The target was Endoribonuclease L-PSP from Pseudomonadota.

Target sequence: MNTIPLPQGNYRPAKRHADIIYTAGMTPRREGVLIQHGPVANDVPLSEYREAVMLACANAIAAAHSLLMPDEIVADVLSMTVFIASRSDFTAHAQLADYASDYLLERYGSAGIGARAAVGVISLPGSSPVEIQLVVAAGKASP

Starting nanobody, numbered sequentially along the chain: QVQLQESGGGLVQAGGSLRLSCAASGNSSRLAVMGWYRQAPGKEREFVAAITLDGLTNYADSVKGRFTISRDNAKNTVYLQMNSLKPEDTAVYYCASLLGGYWGQGTQVTVSS

Folding the sequences together gives this model.
């Protein structure tokens, strides 16, 4: 993950105020292209969406990372909102969002686990199945 | 628990190159953000470079363009390629797990003029 995702409209990938960084909602794009399309289907195993959820989360982290000072890390993930394009009878929001939480836990430990909302929506840009927005705290690594 | 072991330090002439290695073992969740710091005699320890598990990098301004951090996740090893070395780069270089707060023992780099 060597580049931040390019904006798909008139907004910044992330914005910083003091040590807090807010990301745009990130979709699972690799080199500008969604790796998966269409709403999350009730009759498809959740694991089919795992890579897309992880990539959307990774894209949000990359956007936040781009605003760090040289001696800073993402010290804390304060908030994660997972938007899931789904049918009205989909009910596995938390389970799907756990793919992103597990991604953050692996990389940041307990600091990667913050407040979370996982919500269904009618549609997302470009027919994306998921979109993830983060709020993180930048901090200096402790010597 | 995490254990970090640096290697590759030594004496080098100004303008030369060295490659430091840091072998890491232990809990892999504590190795997600790895980096290098350095400390010259009588000075505070200072940040040199960091790299995330996904390959995102940061560098101190004083080394940008001359040093390259990289990692091999399969080997749990982090590298610091140091080019165009200056006497001012003389220091003990420490590998660190930035989220875990773990440090290696350090490796001496001495750049002669």
């Amino acid at each position: 993950m060597n580049t931040i995702p390019l904006p798909q409209g008139n907004y910044r990938p992330a914005k910083r105020h003091a040590d807090i960084i807010y990301t745009a909602g990130m979709t699972p794009r690799r080199e500008g292209v969604l790796i998966q399309h269409g709403p999350v289907a009730n009759d498809v195993p959740l694991s089919e969406y795992r890579e897309a959820v992880m990539l959307a989360c990774a894209n949000a982290i990359a956007a936040a990372h781009s605003l760090l000072m040289p001696d800073e890390i993402v010290a804390d993930v304060l908030s994660m909102t997972v938007f899931i394009a789904s049918r009205s009878d989909f009910t596995a929001h938390a389970q799907l969002a756990d793919y992103a939480s597990d991604y953050l836990l692996e990389r940041y430990g307990s600091a990667g686990i913050g407040a979370r909302a996982a919500v269904g929506v009618i549609s997302l840009p470009g027919s994306s199945p998921v979109e993830i927005q983060l709020v993180v705290a930048a901090g200096k690594a402790s010597p | 628990q995490v254990q970090l072991q640096e290697s590759g330090g030594g004496l080098v002439q100004a303008g030369g190159s060295l490659r430091l290695s840091c072998a890491a073992s232990g809990n892999s969740s504590r190795l997600a953000v790895m980096g290098w710091y350095r400390q010259a005699p009588g000075k505070e320890r200072e940040f040199v470079a960091a790299i995330t598990l996904d390959g995102l990098t940061n560098y101190a301004d004083s080394v940008k363009g001359r040093f390259t951090i990289s990692r091999d996740n399969a080997k749990n090893t982090v590298y610091l390629q140091m080019n165009s070395l200056k006497p001012e780069d003389t220091a003990v270089y420490y590998c660190a797990s930035l989220l875990g707060g773990y440090w290696g023992q350090g490796t001496q780099v001495t750049v002669s003029s």

Every structure and outcome here was computed, with each verdict resting on the score of a predicted interface and none on an experiment.

## Position 54

Swapping D to M at position 54, in the binder's CDR2, sharply reduced predicted binding. D54 had formed a salt bridge with target R107 and a hydrogen bond with target Y103, while resting against both. The variant could not be placed on the target with confidence. Methionine has no charge and is a poor hydrogen-bond partner, so the loss of those polar links was the likely cause. The starting design remained the template.

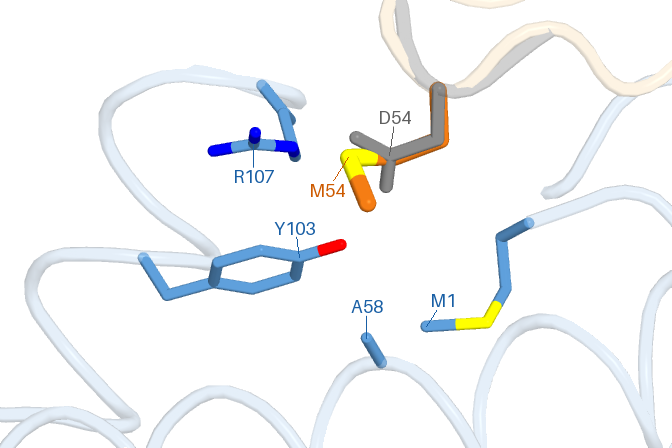
D to M at position 54, overlaid on the template's pose, with the old side chain gray, the new one orange and target M1, A58, Y103 and R107 blue. Only one of the repeated predictions is pictured each time, with dashes for its possible hydrogen bonds; the text follows the consensus of the predictions, so the two can differ.

## Tryptophan at position 56

A variant with L to W at position 56, also in CDR2, scored far below the template and was dropped. The leucine had lain against target M1 and the helix residues A62 and H65. No reliable pose emerged with tryptophan, whose double ring may have been too large for the space beside that helix.

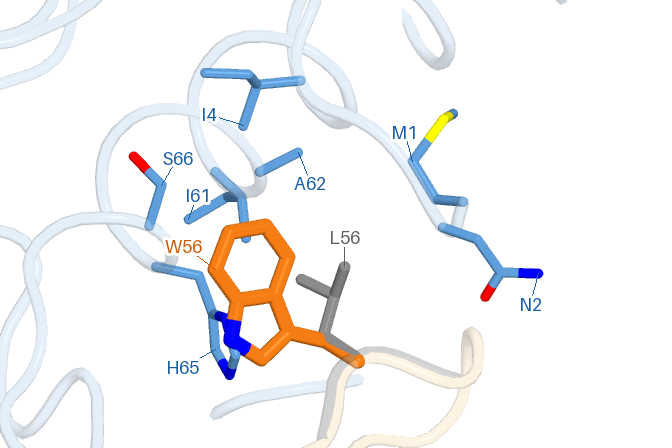
L to W at position 56, laid onto the template's pose among target M1, N2, I4, I61, A62, H65 and S66.

## Positions 52 and 53

Two CDR2 swaps, T to Y at position 52 and L to E at position 53, together had a strongly negative predicted effect. Binder T52 had only grazed target H65, while L53 had leaned on target R107. Glutamate might in principle pair with that arginine, but the modelled complex was too uncertain to show contacts. Crowding by tyrosine and loss of the leucine's packing were both plausible causes, and neither swap was kept.

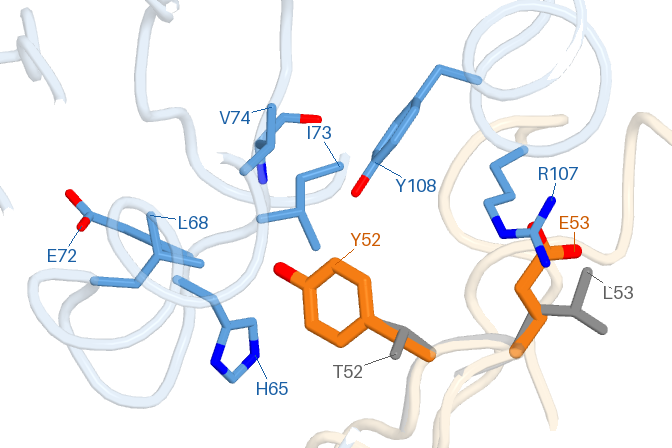
T to Y at position 52 and L to E at position 53, on the template's pose with target H65, L68, E72, I73, V74, R107 and Y108.

## Positions 59 and 98

Combining Y to F at position 59 in CDR2 with L to I at position 98 in CDR3 improved predicted binding. Either ring at 59 merely brushed target P70. Binder I98 retained the leucine's contacts with target I73 and A141 and also reached P143, the target's last residue.

Elsewhere, framework Y37 settled against target P143, framework F47 met target A141, and binder N58 gained a hydrogen bond to the backbone of target P70. Isoleucine branches closer to the backbone than leucine and may have fitted the target's tail better, although this variant could not separate the two swaps. Both entered the template.

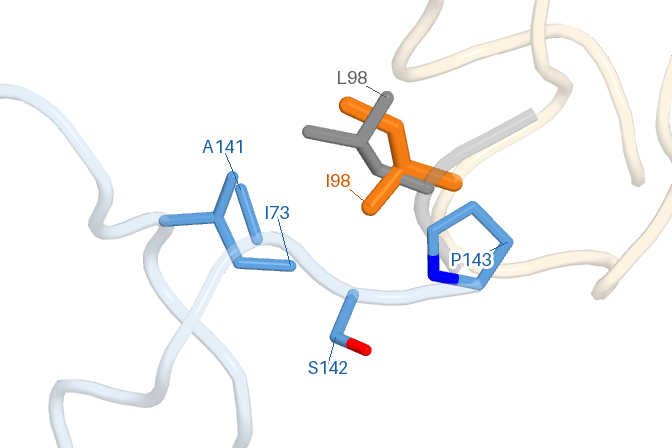
L to I at position 98, with target I73, A141, S142 and P143.

## Arginine at position 99

With L to R at position 99 in CDR3, predicted binding was essentially unchanged. Leucine had touched target I73 and Y108. Arginine held on to I73, gave up Y108 and formed a backbone-to-backbone hydrogen bond with target S142, which binder I98 now contacted too. The gains and the loss may have cancelled out, and the template kept its leucine.

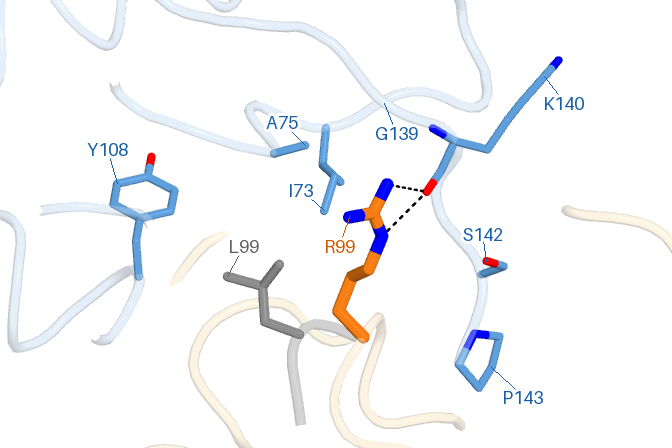
L to R at position 99, with target I73, A75, Y108, G139, K140, S142 and P143.

## Position 101

The variant carrying G to T at position 101 was far inferior by the score. This CDR3 glycine had made only glancing contact with target P143, yet replacing it left the binder without a dependable placement. So slight a contact hardly explained the drop. The loop may have needed a backbone shape that glycine allows, or lacked room for a branched side chain. Glycine stayed.

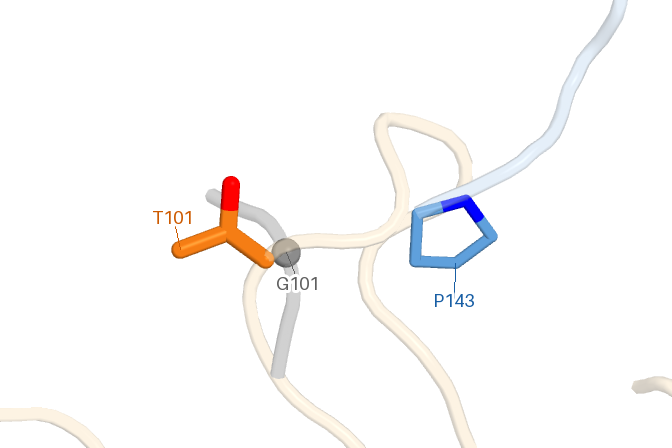
G to T at position 101, superimposed on the template's pose beside target P143.

## Positions 56 and 98

Predicted binding was greatly reduced by L to H at position 56 together with I to A at position 98. In the template, binder L56 had rested on target N2, A62 and H65, with a backbone hydrogen bond to N2, and binder I98 had covered target I73, A141 and P143. The variant gave no trustworthy complex and was discarded. A more polar ring at one site and a much shorter side chain at the other could each have weakened hydrophobic packing.

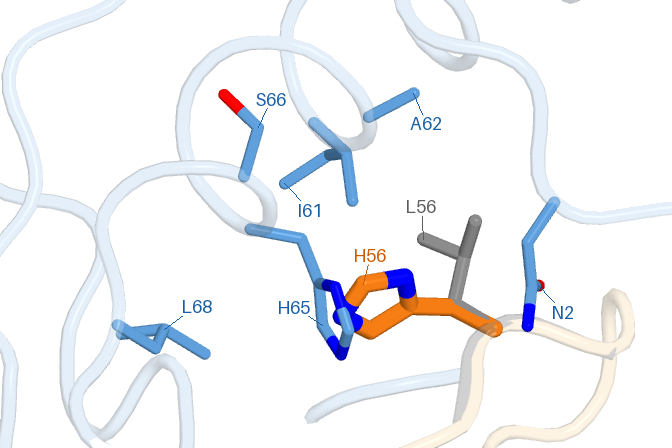
L to H at position 56, on the template's pose with target N2, I61, A62, H65, S66 and L68.

## Position 30

Swapping R to D at position 30 in CDR1 gave a variant that scored above the template. Neither residue held a lasting contact with the target, and the only listed difference was that binder L53 no longer lay against target E106. The contacts therefore did not explain the gain. Reversing the charge might have eased the approach to target R107 or altered the loop's shape. D30 was carried forward.

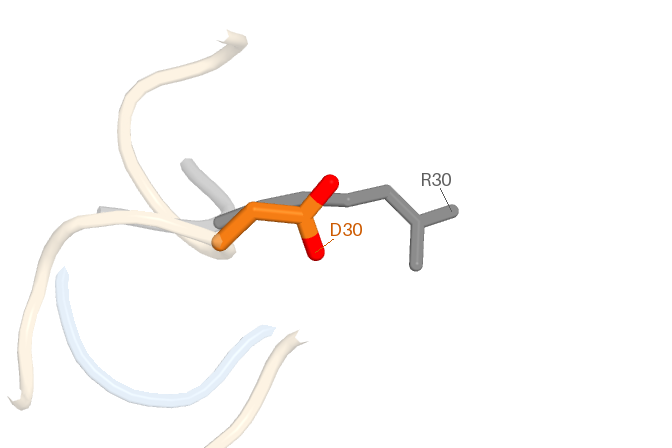
R to D at position 30, with no target residue near enough to be drawn.

## Positions 29 and 58

The pair S to N at position 29 and N to V at position 58 scored far below the template. Binder S29 had skimmed target L105, E106, R107 and G109. Binder N58 had done more, sitting against target P70 and hydrogen bonding to the backbone of both P70 and E72.

No convincing pose was found, and the pair was set aside. Valine's side chain cannot form such bonds, which made position 58 a reasonable suspect, but the larger residue at 29 could also have contributed.

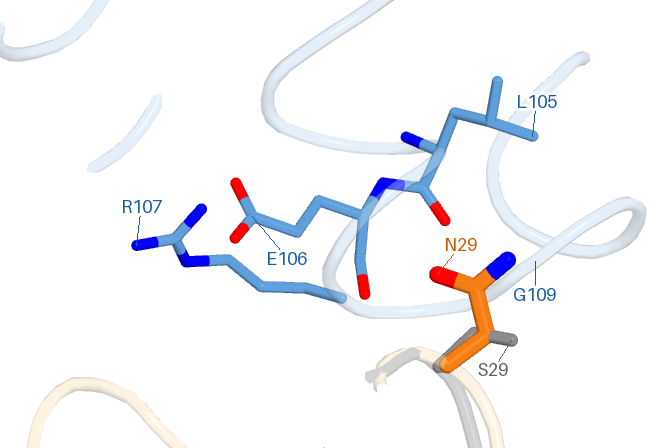
S to N at position 29, overlaid on the template's pose near target L105, E106, R107 and G109.

## Positions 28 and 98

The predicted effect was negative when S to I at position 28 accompanied a reversion, I to L at position 98. Binder I28 turned a faint touch on target E106 into proper packing, but L98 lost target I73 and held only A141. Binder Y37 also came away from target P143, and binder N58 lost its bond to the backbone of target P70. This was consistent with isoleucine fitting better at 98, though a second swap again clouded the comparison. The template stood.

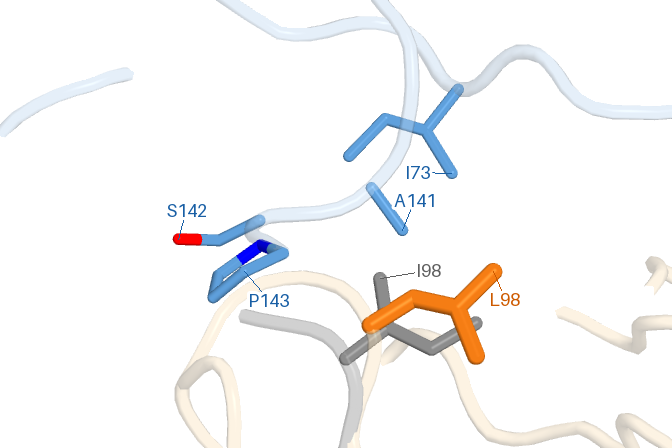
I to L at position 98, with target I73, A141, S142 and P143.

## Alanine at position 99

Predicted binding was reduced by L to A at position 99. In this template the leucine had lain on target Y108, whereas alanine made no persistent contact, presumably because a methyl group could not reach the ring. A new hydrogen bond between binder N58 and target H65 apparently did not compensate, and the swap was not kept.

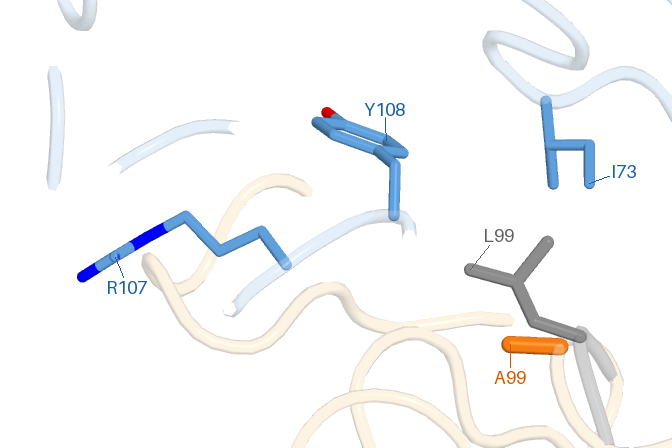
L to A at position 99, with target I73, R107 and Y108.

## Aspartate at position 33

A variant with V to D at position 33 in CDR1 was far superior by the score and became the template. Valine had only just reached target I73, and aspartate made similarly light contact with I73 and Y108. Binder L53 regained target E106, while binder D54 lost its packing against target R107.

These small shifts did not account for so large a gain. One possibility was that more negative charge in CDR1 suited the neighbourhood of target R107, although D33 showed no salt bridge.

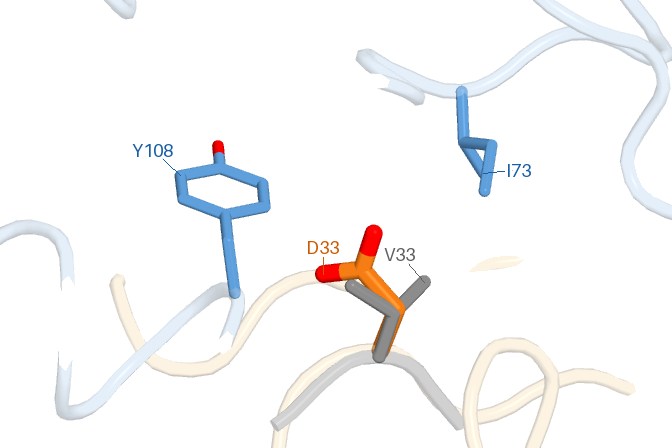
V to D at position 33, with target I73 and Y108.

## Serine at position 33

Swapping D to S at position 33 had a large negative predicted effect. Serine lost even the light contacts with target I73 and Y108, while binder L56 picked up target N2. Since both valine and serine fared much worse than aspartate, simply having a small polar residue here seemed insufficient. The carboxylate's charge or shape probably mattered, and D33 was retained.

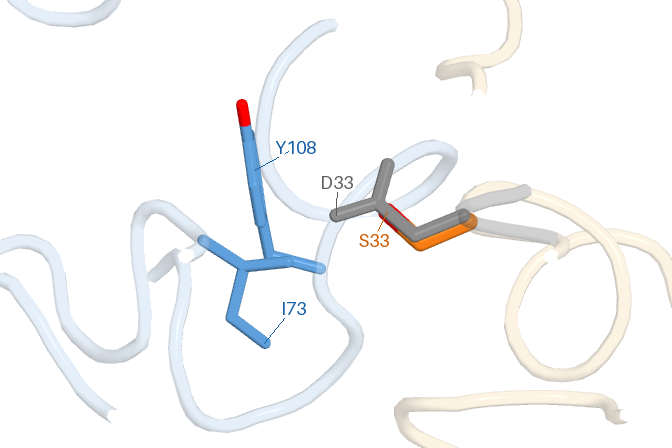
D to S at position 33, with target I73 and Y108.

## Phenylalanine at position 29

With S to F at position 29, the variant scored far below the template. The serine had lightly touched the whole target stretch from L105 to G109, where a helix gives way to a loop. With phenylalanine, the binder's position became uncertain. A site so close to five residues may have had little room for a ring, a reading that also fitted the earlier variant containing N29. Serine remained.

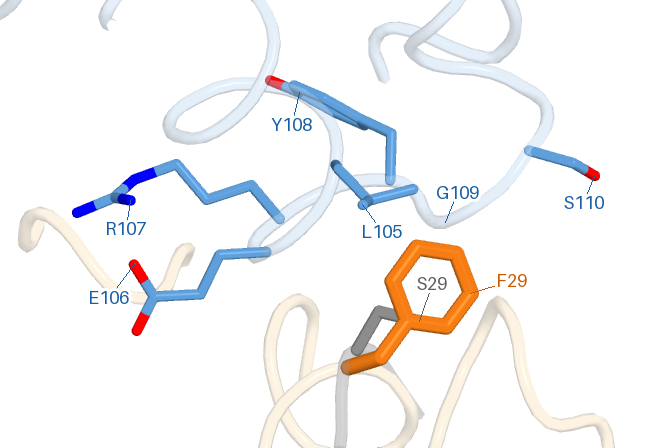
S to F at position 29, on the template's pose with target L105, E106, R107, Y108, G109 and S110.

## Glutamate at position 56

The swap L to E at position 56 reduced predicted binding severely and was rejected. Leucine had nestled against target T3, A62 and H65, and no credible pose formed with glutamate. Burying a charge without a partner is costly. Taken with the tryptophan and histidine variants, this suggested that the patch favoured a medium-sized, nonpolar side chain.

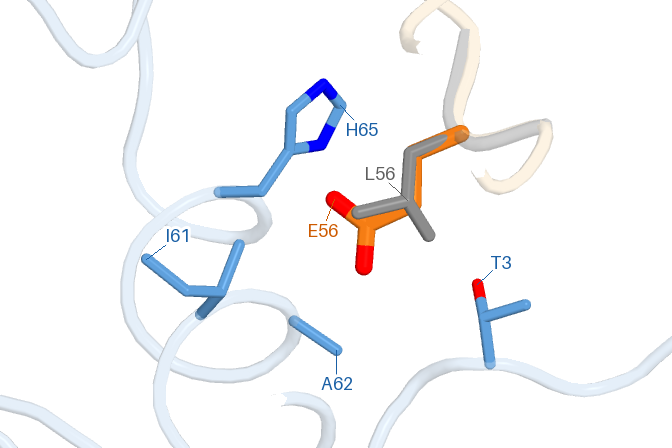
L to E at position 56, laid onto the template's pose beside target T3, I61, A62 and H65.

## Arginine at position 99, revisited

On the current template, L to R at position 99 had a positive predicted effect. Leucine had contacted target I73 and Y108. Arginine stayed against Y108 and hydrogen bonded to the backbone of target V74 and A75, while binder D33 now pressed on target I73.

Arginine suits such a site because its long stem can lie along a ring while its tip donates bonds to backbone carbonyls. The same swap had been neutral before D30 and D33 were present, so one or both aspartates may have helped to orient it. R99 joined the template.

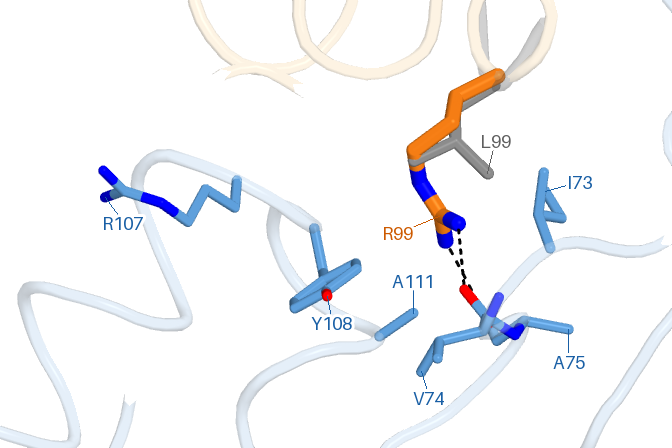
L to R at position 99, with target I73, V74, A75, R107, Y108 and A111.

## Position 97

By the score, S to R at position 97 in CDR3 was markedly inferior. Both residues scarcely reached target P143, and the losses appeared elsewhere. Binder S29 lost its backbone hydrogen bond with target E106, D33 its packing on target I73, and R99 its bond to the backbone of target A75. A second bulky, positive residue may have disturbed how CDR3 and CDR1 sat together. The template kept S97.

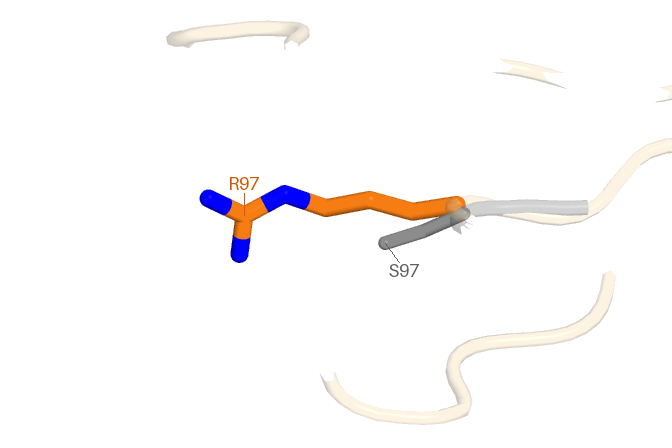
S to R at position 97, with no target residue close enough to appear.

## Positions 99 and 102

Making R to W at position 99 along with Y to L at position 102 greatly reduced predicted binding. Tryptophan spread across target I73, A75, Y108 and A111 but lacked arginine's bonds to the backbone of target V74 and A75. At 102, leucine lost the tyrosine's marginal contact with target P143. Broader packing may have been a poor trade for hydrogen bonds, or binder Y102 may have supported the loop. Neither swap was adopted.

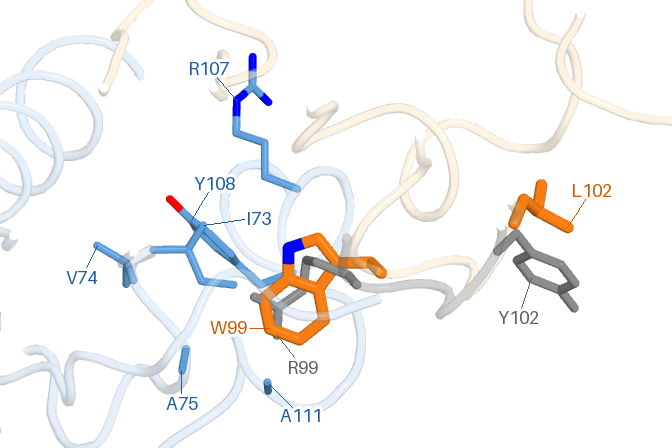
R to W at position 99 and Y to L at position 102, with target I73, V74, A75, R107, Y108 and A111.

## The resulting design and the target's preferences

The best design carried five swaps: R to D at position 30, V to D at position 33, Y to F at position 59, L to I at position 98 and L to R at position 99. It scored far above the start, and its interface was predicted with confidence.

Final sequence: QVQLQESGGGLVQAGGSLRLSCAASGNSSDLADMGWYRQAPGKEREFVAAITLDGLTNFADSVKGRFTISRDNAKNTVYLQMNSLKPEDTAVYYCASIRGGYWGQGTQVTVSS

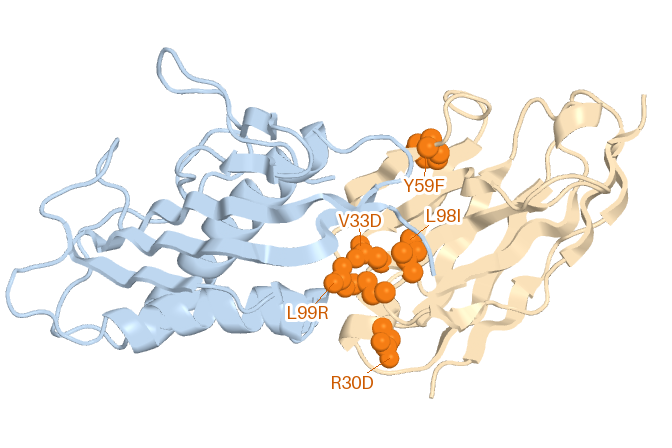
The whole final complex, with the target pale blue, the binder pale orange and the side chains that differ from the start as orange spheres.

The predictions favoured polar anchors set among compact nonpolar contacts. In CDR2, that meant an acidic D54 for target Y103 and R107, a leucine at 56 for target A62 and H65, and probably an amide at 58 for the backbone of target E72. Binder A32 and L53 added packing on target R107.

In CDR3, the preferred designs had I98 against target I73 and A141, though it was never tested alone, and R99 bridging target Y108 and the backbone of V74 and A75. The framework took part too, with Y37 and W103 on target P143 and F47 on target P70, D71 and A141. In CDR1, the predictions favoured a small residue at 29, whose backbone bonded to target E106, and aspartates at 30 and especially 33. R99 was an advantage only once those aspartates were in place.

The swaps to avoid, by these predictions, were those that removed the acid at 33 or 54, put bulk or charge at 56, or cut position 99 down to alanine. Larger side chains at 29, 97 and 101 were also strongly disfavoured, even though the small residues they replaced had made little contact with the target.